The target is a YlbF family regulator from Clostridia.

Target sequence: MRRIDELKKEIIHEILNSEEYREYRRLQSEINRTPDLKRQVDEFRMRNFELQNSENVPDMFAAMENLNKEYADMRNQDIVNRYLMTEITFCRFMRDIYKDIAEAIDIDLDFLG

Starting nanobody, numbered sequentially along its chain: QVQLQESGGGLVQAGGSLRLSCAASGTIFRIKVSGWYRQAPGKERELVAGITDSGTANYADSVKGRFTISRDNAKNTVYLQMNSLKPEDTAVYYCAVVAIEGSSGYLLFLYWGQGTQVTVSS

Folding the sequences together gives this model.
């Protein structure tokens, strides 16, 4: 086993023990125990993915406003708001790690967007 | 949390020019679409110009040929160059951004600025 394979296991362990990951998972578990809320969150997330693939600028803004209104009751619940915020925080945490590695090896990051 | 701050508004005579800027504070992973809206007193907010992450720009018919939208990704800043201004361009101008924030495109956020006044005198 190469040394880098050992270090990959070590960083995975640290990620799984991070405050960012643990809080995200705690809130995810709370959402999962509420089936109707989980269904709405999953639908909202799929609708967001579909919008990400849209190329029409005016429709993107209007679609986002309409989607937010459609899910307003769900999104305004404190547990959902916190869950979505911790997902962002954890995703930023992961992206910072990836970015630091890419910058250190001098890869052009433009394709990562 | 992301906040958008507009600047560059003010009073200008008809035929003049202004350049609006919108700077994002906080960490944004990827901006999908940036845009400018305006709202005149008693009217509904309308899209003035938008620009995608691929660089495709769209304009309201009333501003085509006079306004140019652009962005500086390194500074997370979007600009609106407004030339040949008319009194009917008078409005509060709002910056808007749709950003990818969550897991790989499964969470989009729409952010709004607080607005900057543009007044065009005859």
């Amino acid at each position: 086993m190469r040394r880098i394979d050992e270090l990959k296991k070590e960083i995975i362990h640290e990620i799984l023990n991070s405050e960012e990951y643990r809080e995200y998972r705690r809130l995810q578990s709370e959402i999962n125990r509420t089936p109707d809320l989980k269904r709405q969150v999953d639908e909202f997330r799929m609708r967001n993915f579909e919008l990400q693939n849209s190329e029409n600028v005016p429709d993107m803004f209007a679609a986002m406003e309409n989607l937010n209104k459609e899910y307003a009751d769900m999104r305004n619940q404190d547990i959902v708001n916190r869950y979505l915020m911790t997902e962002i925080t954890f995703c930023r945490f992961m992206r910072d790690i990836y970015k630091d590695i890419a910058e250190a090896i001098d890869i052009d990051l433009d394709f990562l967007g | 949390q992301v906040q958008l701050q507009e600047s560059g508004g003010g009073l200008v005579q008809a035929g003049g020019s202004l350049r609006l800027s919108c700077a994002a504070s906080g960490t944004i992973f990827r901006i999908k679409v940036s845009g400018w809206y305006r709202q005149a007193p008693g009217k509904e907010r309308e899209l003035v110009a938008g620009i995608t992450d691929s660089g495709t720009a769209n304009y309201a018919d009333s501003v085509k040929g006079r306004f140019t939208i652009s962005r500086d990704n390194a500074k997370n800043t979007v600009y609106l160059q407004m030339n040949s201004l008319k009194p009917e361009d008078t409005a509060v101008y709002y910056c808007a951004v749709v950003a990818i924030e969550g897991s790989s495109g499964y969470l989009l956020f729409l952010y709004w600025g607080q607005g900057t006044q543009v007044t065009v005198s005859s």

Every structure, gain and loss described here was computed rather than measured.

In the N58D/S104D mutant, the binder's predicted hold on the target was stronger than at the start. In CDR3, Ser104 had only grazed target Phe49, whereas Asp104 formed salt bridges with target Arg92 and Arg95. In CDR2, Asp58 settled against target Val57 and Pro58, which Asn58 had scarcely reached, and binder Thr52 shifted to hydrogen-bond with target Glu55. Pairing an acid with two arginines is a plausible source of the gain, though neither mutation was tested alone. This mutant became the baseline.

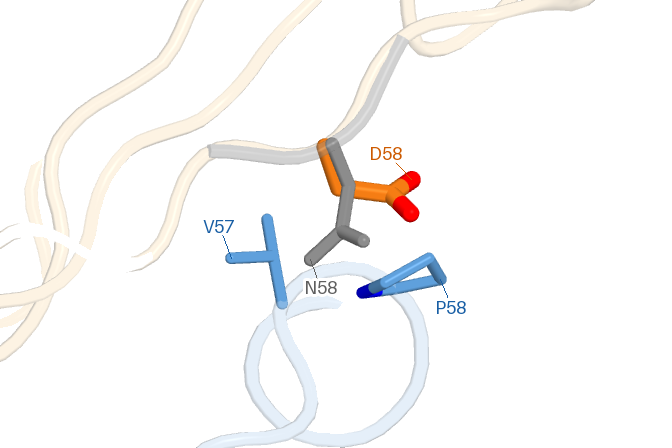
N58D beside target Val57 and Pro58, with the old binder laid onto the new pose (old side chain gray, new orange, target blue). Here and below, any dashes link polar atoms that lie close in one sampled model; the description keeps to bonds found in a majority of the models.

The A96F/V98Y mutant was expected to bind far less avidly than the baseline. Binder Ala96 and Val98 had both rested on target Phe61, with Val98 also reaching Met60 and Met64. The mutant could not be placed reliably on the target, but two aromatic rings probably needed more room than this hydrophobic patch offered. Neither was kept.

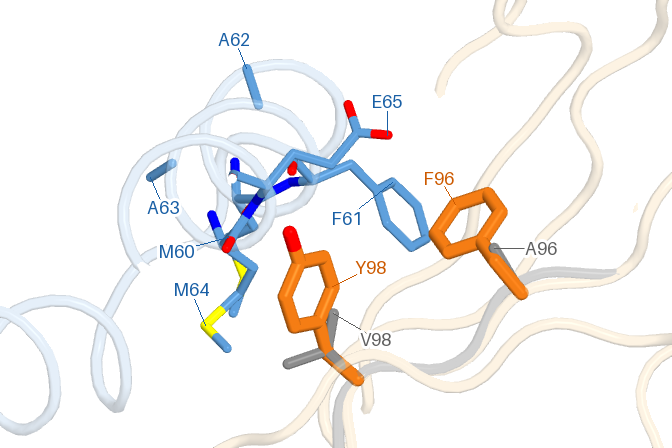
A96F/V98Y laid onto the earlier pose, near target Met60, Phe61 and Met64.

With T56S/L107V, the design likely ranked below the baseline as a binder, and it was set aside. Ser56 in CDR2 lacked the hydrogen bond that threonine had made to target Glu55, despite retaining a hydroxyl. In CDR3, the shorter Val107 only brushed target Phe44 and Asn48, where leucine had packed. Either loss could have mattered.

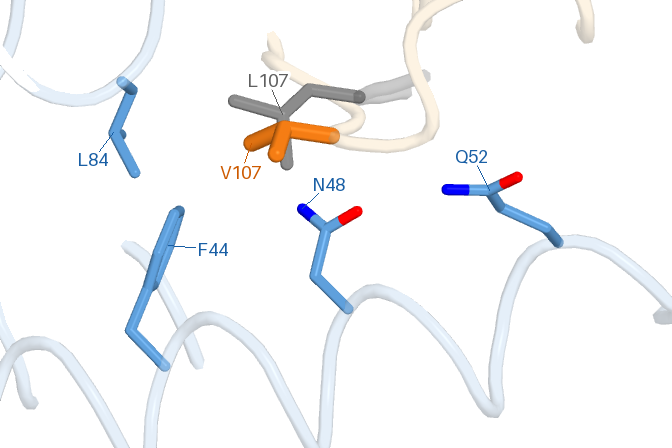
L107V with target Phe44, Asn48, Gln52 and Leu84.

In the G35A/Y106F mutant, the modelled grip on the target was weaker, so the baseline stayed. Binder Tyr106 had lain against target Ile88 and hydrogen-bonded to Glu87, a bond that phenylalanine's side chain cannot make. Binder Gly35 sat at the edge of target Phe61, where an added methyl might have crowded the fit. Without a trustworthy structure for the mutant, both explanations remained tentative.

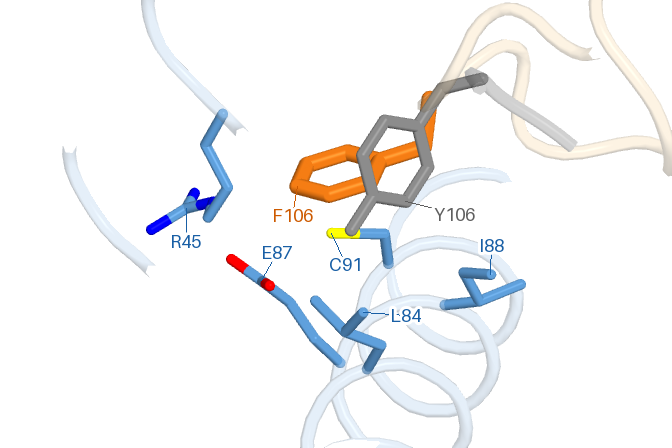
Y106F among target Arg45, Leu84, Glu87, Ile88 and Cys91.

The S34G/G102E/G105N mutant was predicted to bind more avidly than the baseline. Two CDR3 glycines without lasting contacts gave way to residues that reached the target. Glu102 packed against target Ile88 and Cys91 and paired with Arg95, while Asn105 hydrogen-bonded to target Glu87 and, through its backbone, to target Arg45. Binder position 34 remained marginal to the interface. The new polar contacts probably helped, and replacing glycines may also have steadied the loop. All three mutations were carried forward.

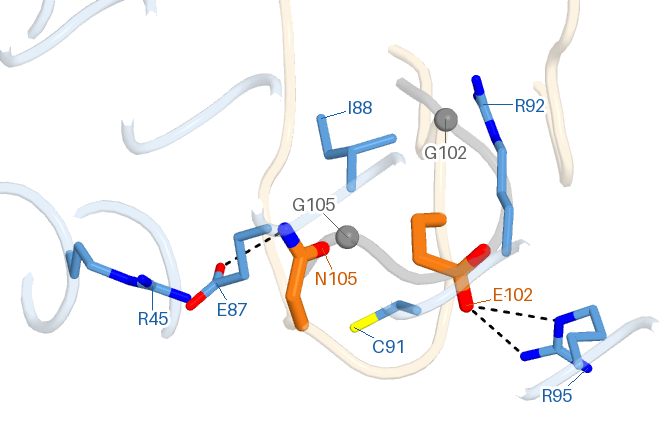
G102E and G105N near target Arg45, Glu87, Ile88 and Arg95, with the old binder laid onto the new pose.

With T27I/L110W, predicted binding fell far below the baseline, and both mutations were dropped. In CDR1, Ile27 lost the packing and backbone hydrogen bond that threonine had made with target Arg92. In CDR3, Leu110 had fitted against target Phe61, Met64 and Glu65, but tryptophan kept only the first two. Its bulk may have displaced the loop, since binder Ser103 and Asp104 also lost their bonds to target Arg95.

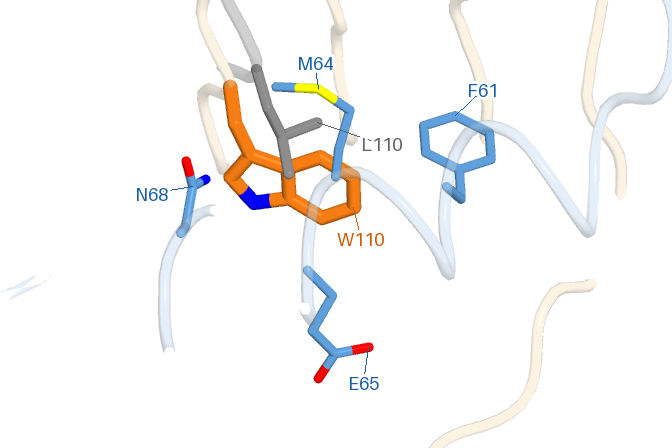
L110W with target Phe61, Met64, Glu65 and Asn68.

In the I51S/D58E/E102N mutant, the computed hold was weaker. Neutral Asn102 still touched target Ile88 but gave up Cys91 and the salt bridge to Arg95, which suggested that the acid had been useful. In CDR2, Glu58 kept target Val57 but lost Pro58, while position 51 made little contact in either form. The baseline was retained.

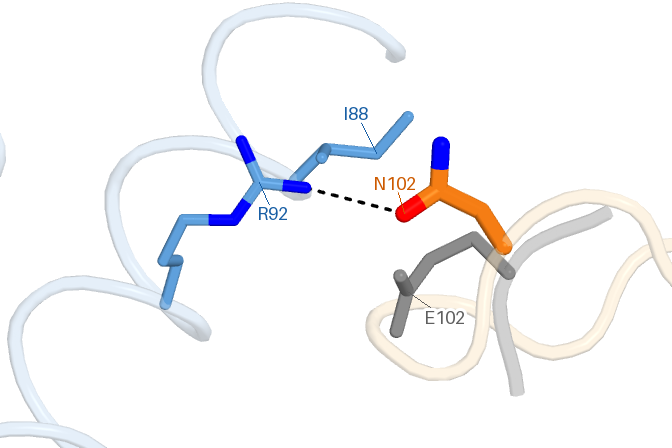
E102N near target Ile88 and Arg92, with the old binder laid onto the new pose.

The S54G/L108P mutant was expected to bind much less tightly than the baseline and was discarded. Glycine removed the hydrogen bond from binder Ser54 to target Glu55. Pro108 lost leucine's contact with target Leu51 and its backbone hydrogen bond to target Asn48. Proline has no amide hydrogen and restricts the backbone, so it plausibly suited this stretch of CDR3 poorly.

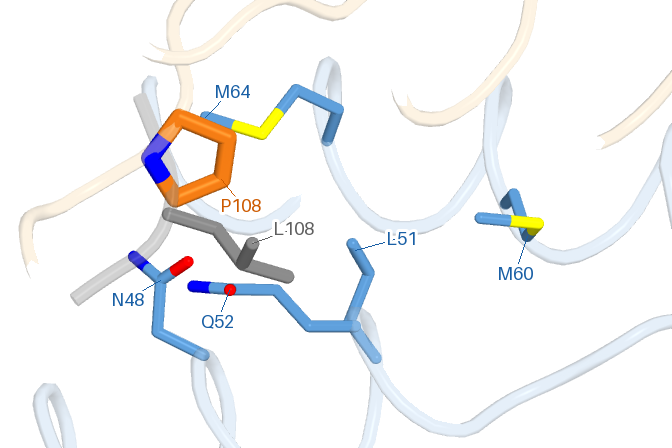
L108P among target Asn48, Leu51, Gln52, Met60 and Met64.

With D104N/L110K, the design likely ranked far below the baseline as a binder and went no further. Binder Asp104 had formed a salt bridge with target Arg95, and Leu110 had covered target Phe61 and Met64. No dependable pose emerged, but removing a paired charge while placing a new one on a hydrophobic patch could have been costly, even with target Glu65 nearby.

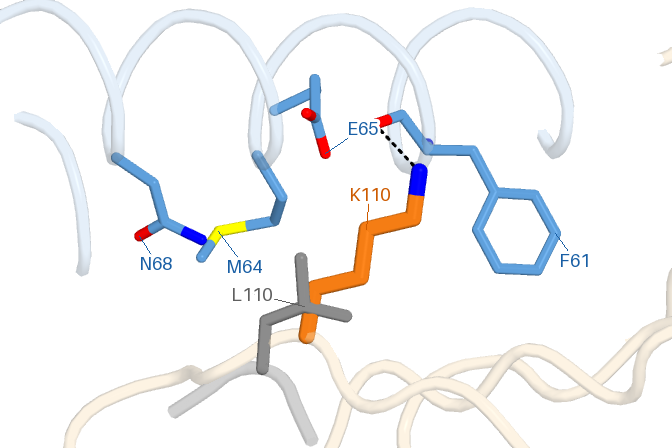
L110K with target Phe61, Met64, Glu65 and Asn68.

In the G35N/V97Y mutant, the predicted hold was far weaker, leaving the baseline in place. Both binder positions only skirted target Phe61 before and after, so their own contacts explained little. Elsewhere, the binder's framework lost the salt bridge from its Arg45 to target Glu65 and the packing of its Leu47 against target Phe61. The larger side chains may have disturbed that face indirectly.

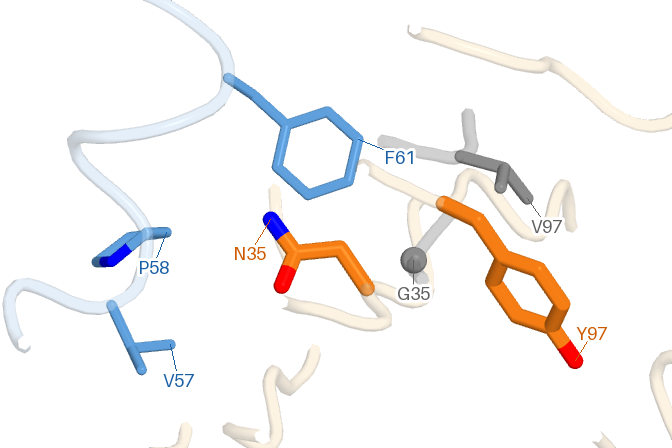
G35N/V97Y near target Val57, Pro58 and Phe61.

The V98I/I100L mutant was predicted to bind more avidly and became the new baseline. Binder Ile98 met the same target residues as valine had, Met60, Phe61 and Met64, while position 100 stayed at the fringe of target Gln52. One extra carbon at 98 may have filled the patch more snugly. The contacts alone did not explain the gain, however, and two bonds to target Arg92 were lost.

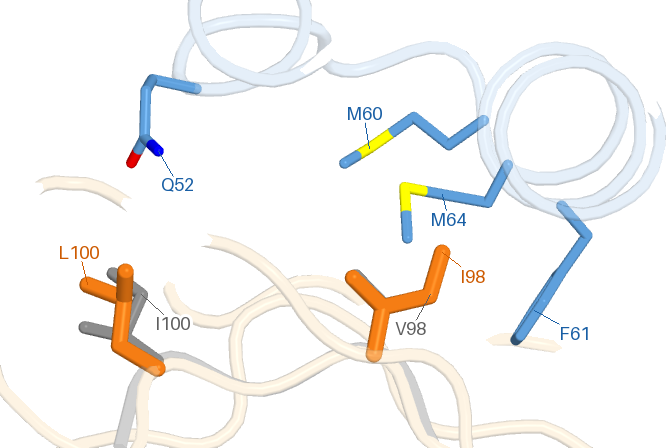
V98I/I100L with target Gln52, Met60, Phe61 and Met64.

With K32Q/N105R/L108Y, expected binding ranked far below the baseline, and none of the three was adopted. Binder Arg105 lost asparagine's hydrogen bonds to target Arg45 and Glu87 and brought a positive charge near target Arg95. Tyr108 preserved the backbone bond to target Asn48 but lost Met64. Repulsion and poorer packing probably outweighed the contacts that binder Gln32 gained with target Gln52 and Met60.

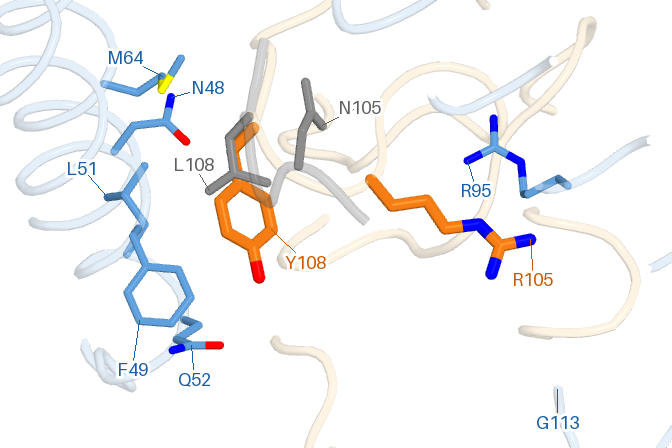
L108Y and N105R with target Asn48, Leu51, Gln52, Met64 and Arg95.

In the A96V/L107H/F109S mutant, the modelled grip was much weaker, and the baseline stood. Binder Phe109 had covered target Met85 and Ile88, nonpolar side chains that the small, polar serine no longer reached. His107 traded target Asn48 and Leu84 for Phe44 and Ile88, while Val96 stayed on target Phe61. Lost hydrophobic contact was a likely cause, though the three effects could not be separated.

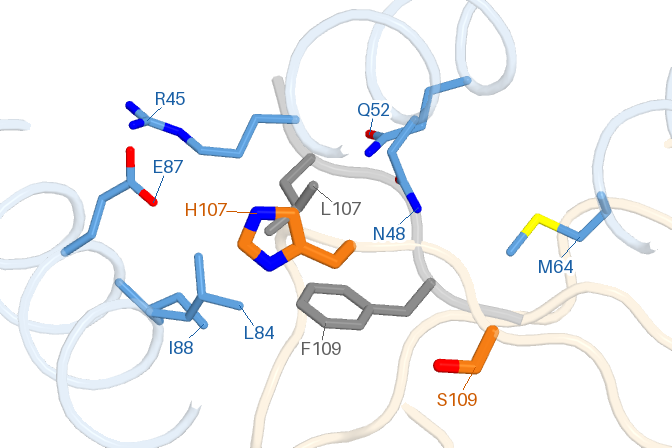
L107H and F109S near target Asn48, Met64, Leu84 and Ile88.

The E102R/S103D mutant was expected to bind far less avidly than the baseline and was not kept. Reversing the charge at binder position 102 removed its salt bridge to target Arg95 and set an arginine beside target Arg92. Binder Asp103 paired with both target arginines, yet neighboring Asp104 and Asn105 lost contacts. New salt bridges apparently could not make up for the repulsion and the rearranged loop.

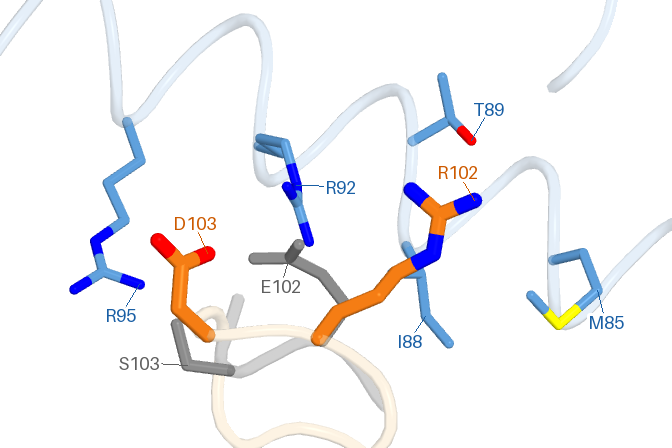
E102R/S103D near target Ile88, Arg92 and Arg95, with the old binder laid onto the new pose.

With V33A/T52D/S54V, the design likely ranked below the baseline as a binder and was passed over. In CDR1, Val33 had spanned target Val57, Met60 and Phe61, but alanine reached only Phe61. In CDR2, positions 52, 54 and 56 all lost their hydrogen bonds to target Glu55. That acid probably suited hydroxyl donors better than a like-charged aspartate or a nonpolar valine.

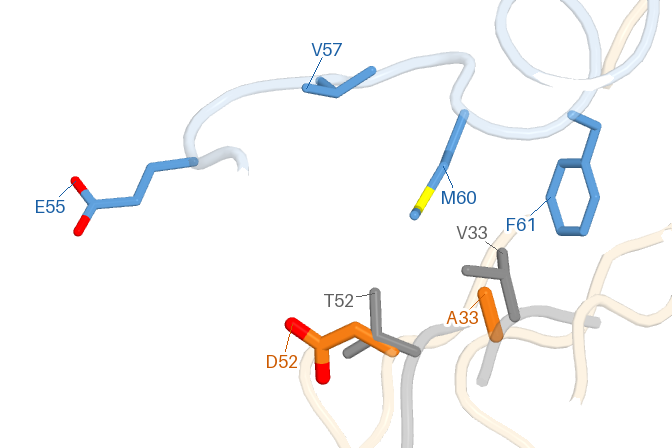
V33A and T52D with target Glu55, Val57, Met60 and Phe61.

In the F29W/I98M/L110Q mutant, the computed hold was far weaker, so the baseline remained. Binder Gln110 gained a hydrogen bond to target Asn68 but withdrew from Phe61 and Glu65. Met98 kept isoleucine's partners, and position 29 still hardly reached target Arg95. Tryptophan, lysine and glutamine at 110 had each accompanied a large loss, suggesting a preference for leucine's size and nonpolar character, although none was tested alone.

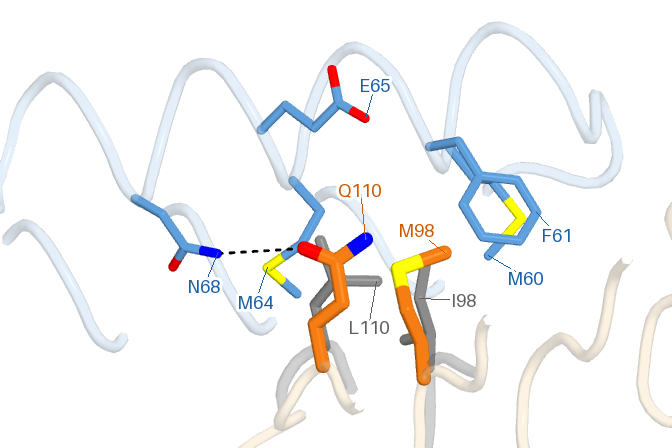
L110Q and I98M with target Met60, Phe61, Met64, Glu65 and Asn68.

The I51V/S54R/L108Q mutant was predicted to bind less avidly than the baseline and was left behind. Binder Arg54 made a salt bridge to target Glu55 and a hydrogen bond to target Asn53, while Val51 remained peripheral. Gln108 kept the backbone bond to target Asn48 but no longer packed against Leu51 or Gln52. The added polar contacts seemingly did not repay the loss of leucine's fit.

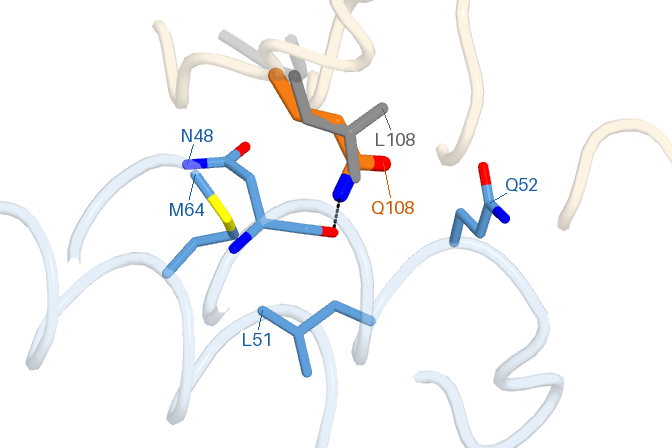
L108Q with target Asn48, Leu51, Gln52 and Met64.

The best design overall carried S34G/N58D/V98I/I100L/G102E/S104D/G105N. It had a confidently modelled interface and ranked far above the starting nanobody in predicted binding.

Final sequence: QVQLQESGGGLVQAGGSLRLSCAASGTIFRIKVGGWYRQAPGKERELVAGITDSGTADYADSVKGRFTISRDNAKNTVYLQMNSLKPEDTAVYYCAVIALEESDNYLLFLYWGQGTQVTVSS

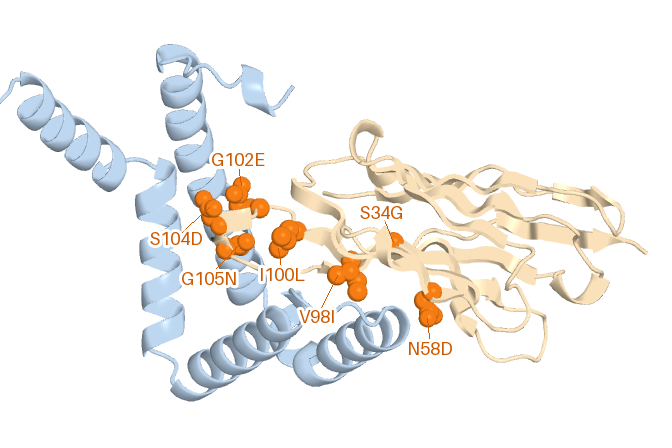
The final complex, with the target pale blue, the binder pale orange and side chains that differ from the start as orange spheres.

For this target, the predictions favored a closely fitted hydrophobic center. Binder Val33, Tyr37, Leu47, Ala96, Ile98 and Leu110 surrounded target Phe61, with Ile98 and Leu110 also reaching Met64. Binder Leu108 combined packing against target Leu51 and Met64 with a backbone bond to Asn48, while binder Leu107 and Phe109 covered target Leu84, Met85 and Ile88. The preferred side chains were small at 35 and 96, branched and aliphatic at 33, 98, 107, 108 and 110, and aromatic at 106 and 109.

Around that center, the predictions favored complementary polar groups: hydroxyls at binder 52, 54 and 56 for target Glu55, acids at 102 and 104 near target Arg92 and Arg95, and asparagine at 105 for target Glu87. They disfavored large rings at binder 96, 98 and 110, polar replacements at 107 through 110, proline at 108, and positive charge at 102 or 105. Because every mutant combined several mutations, each of these preferences remains an inference.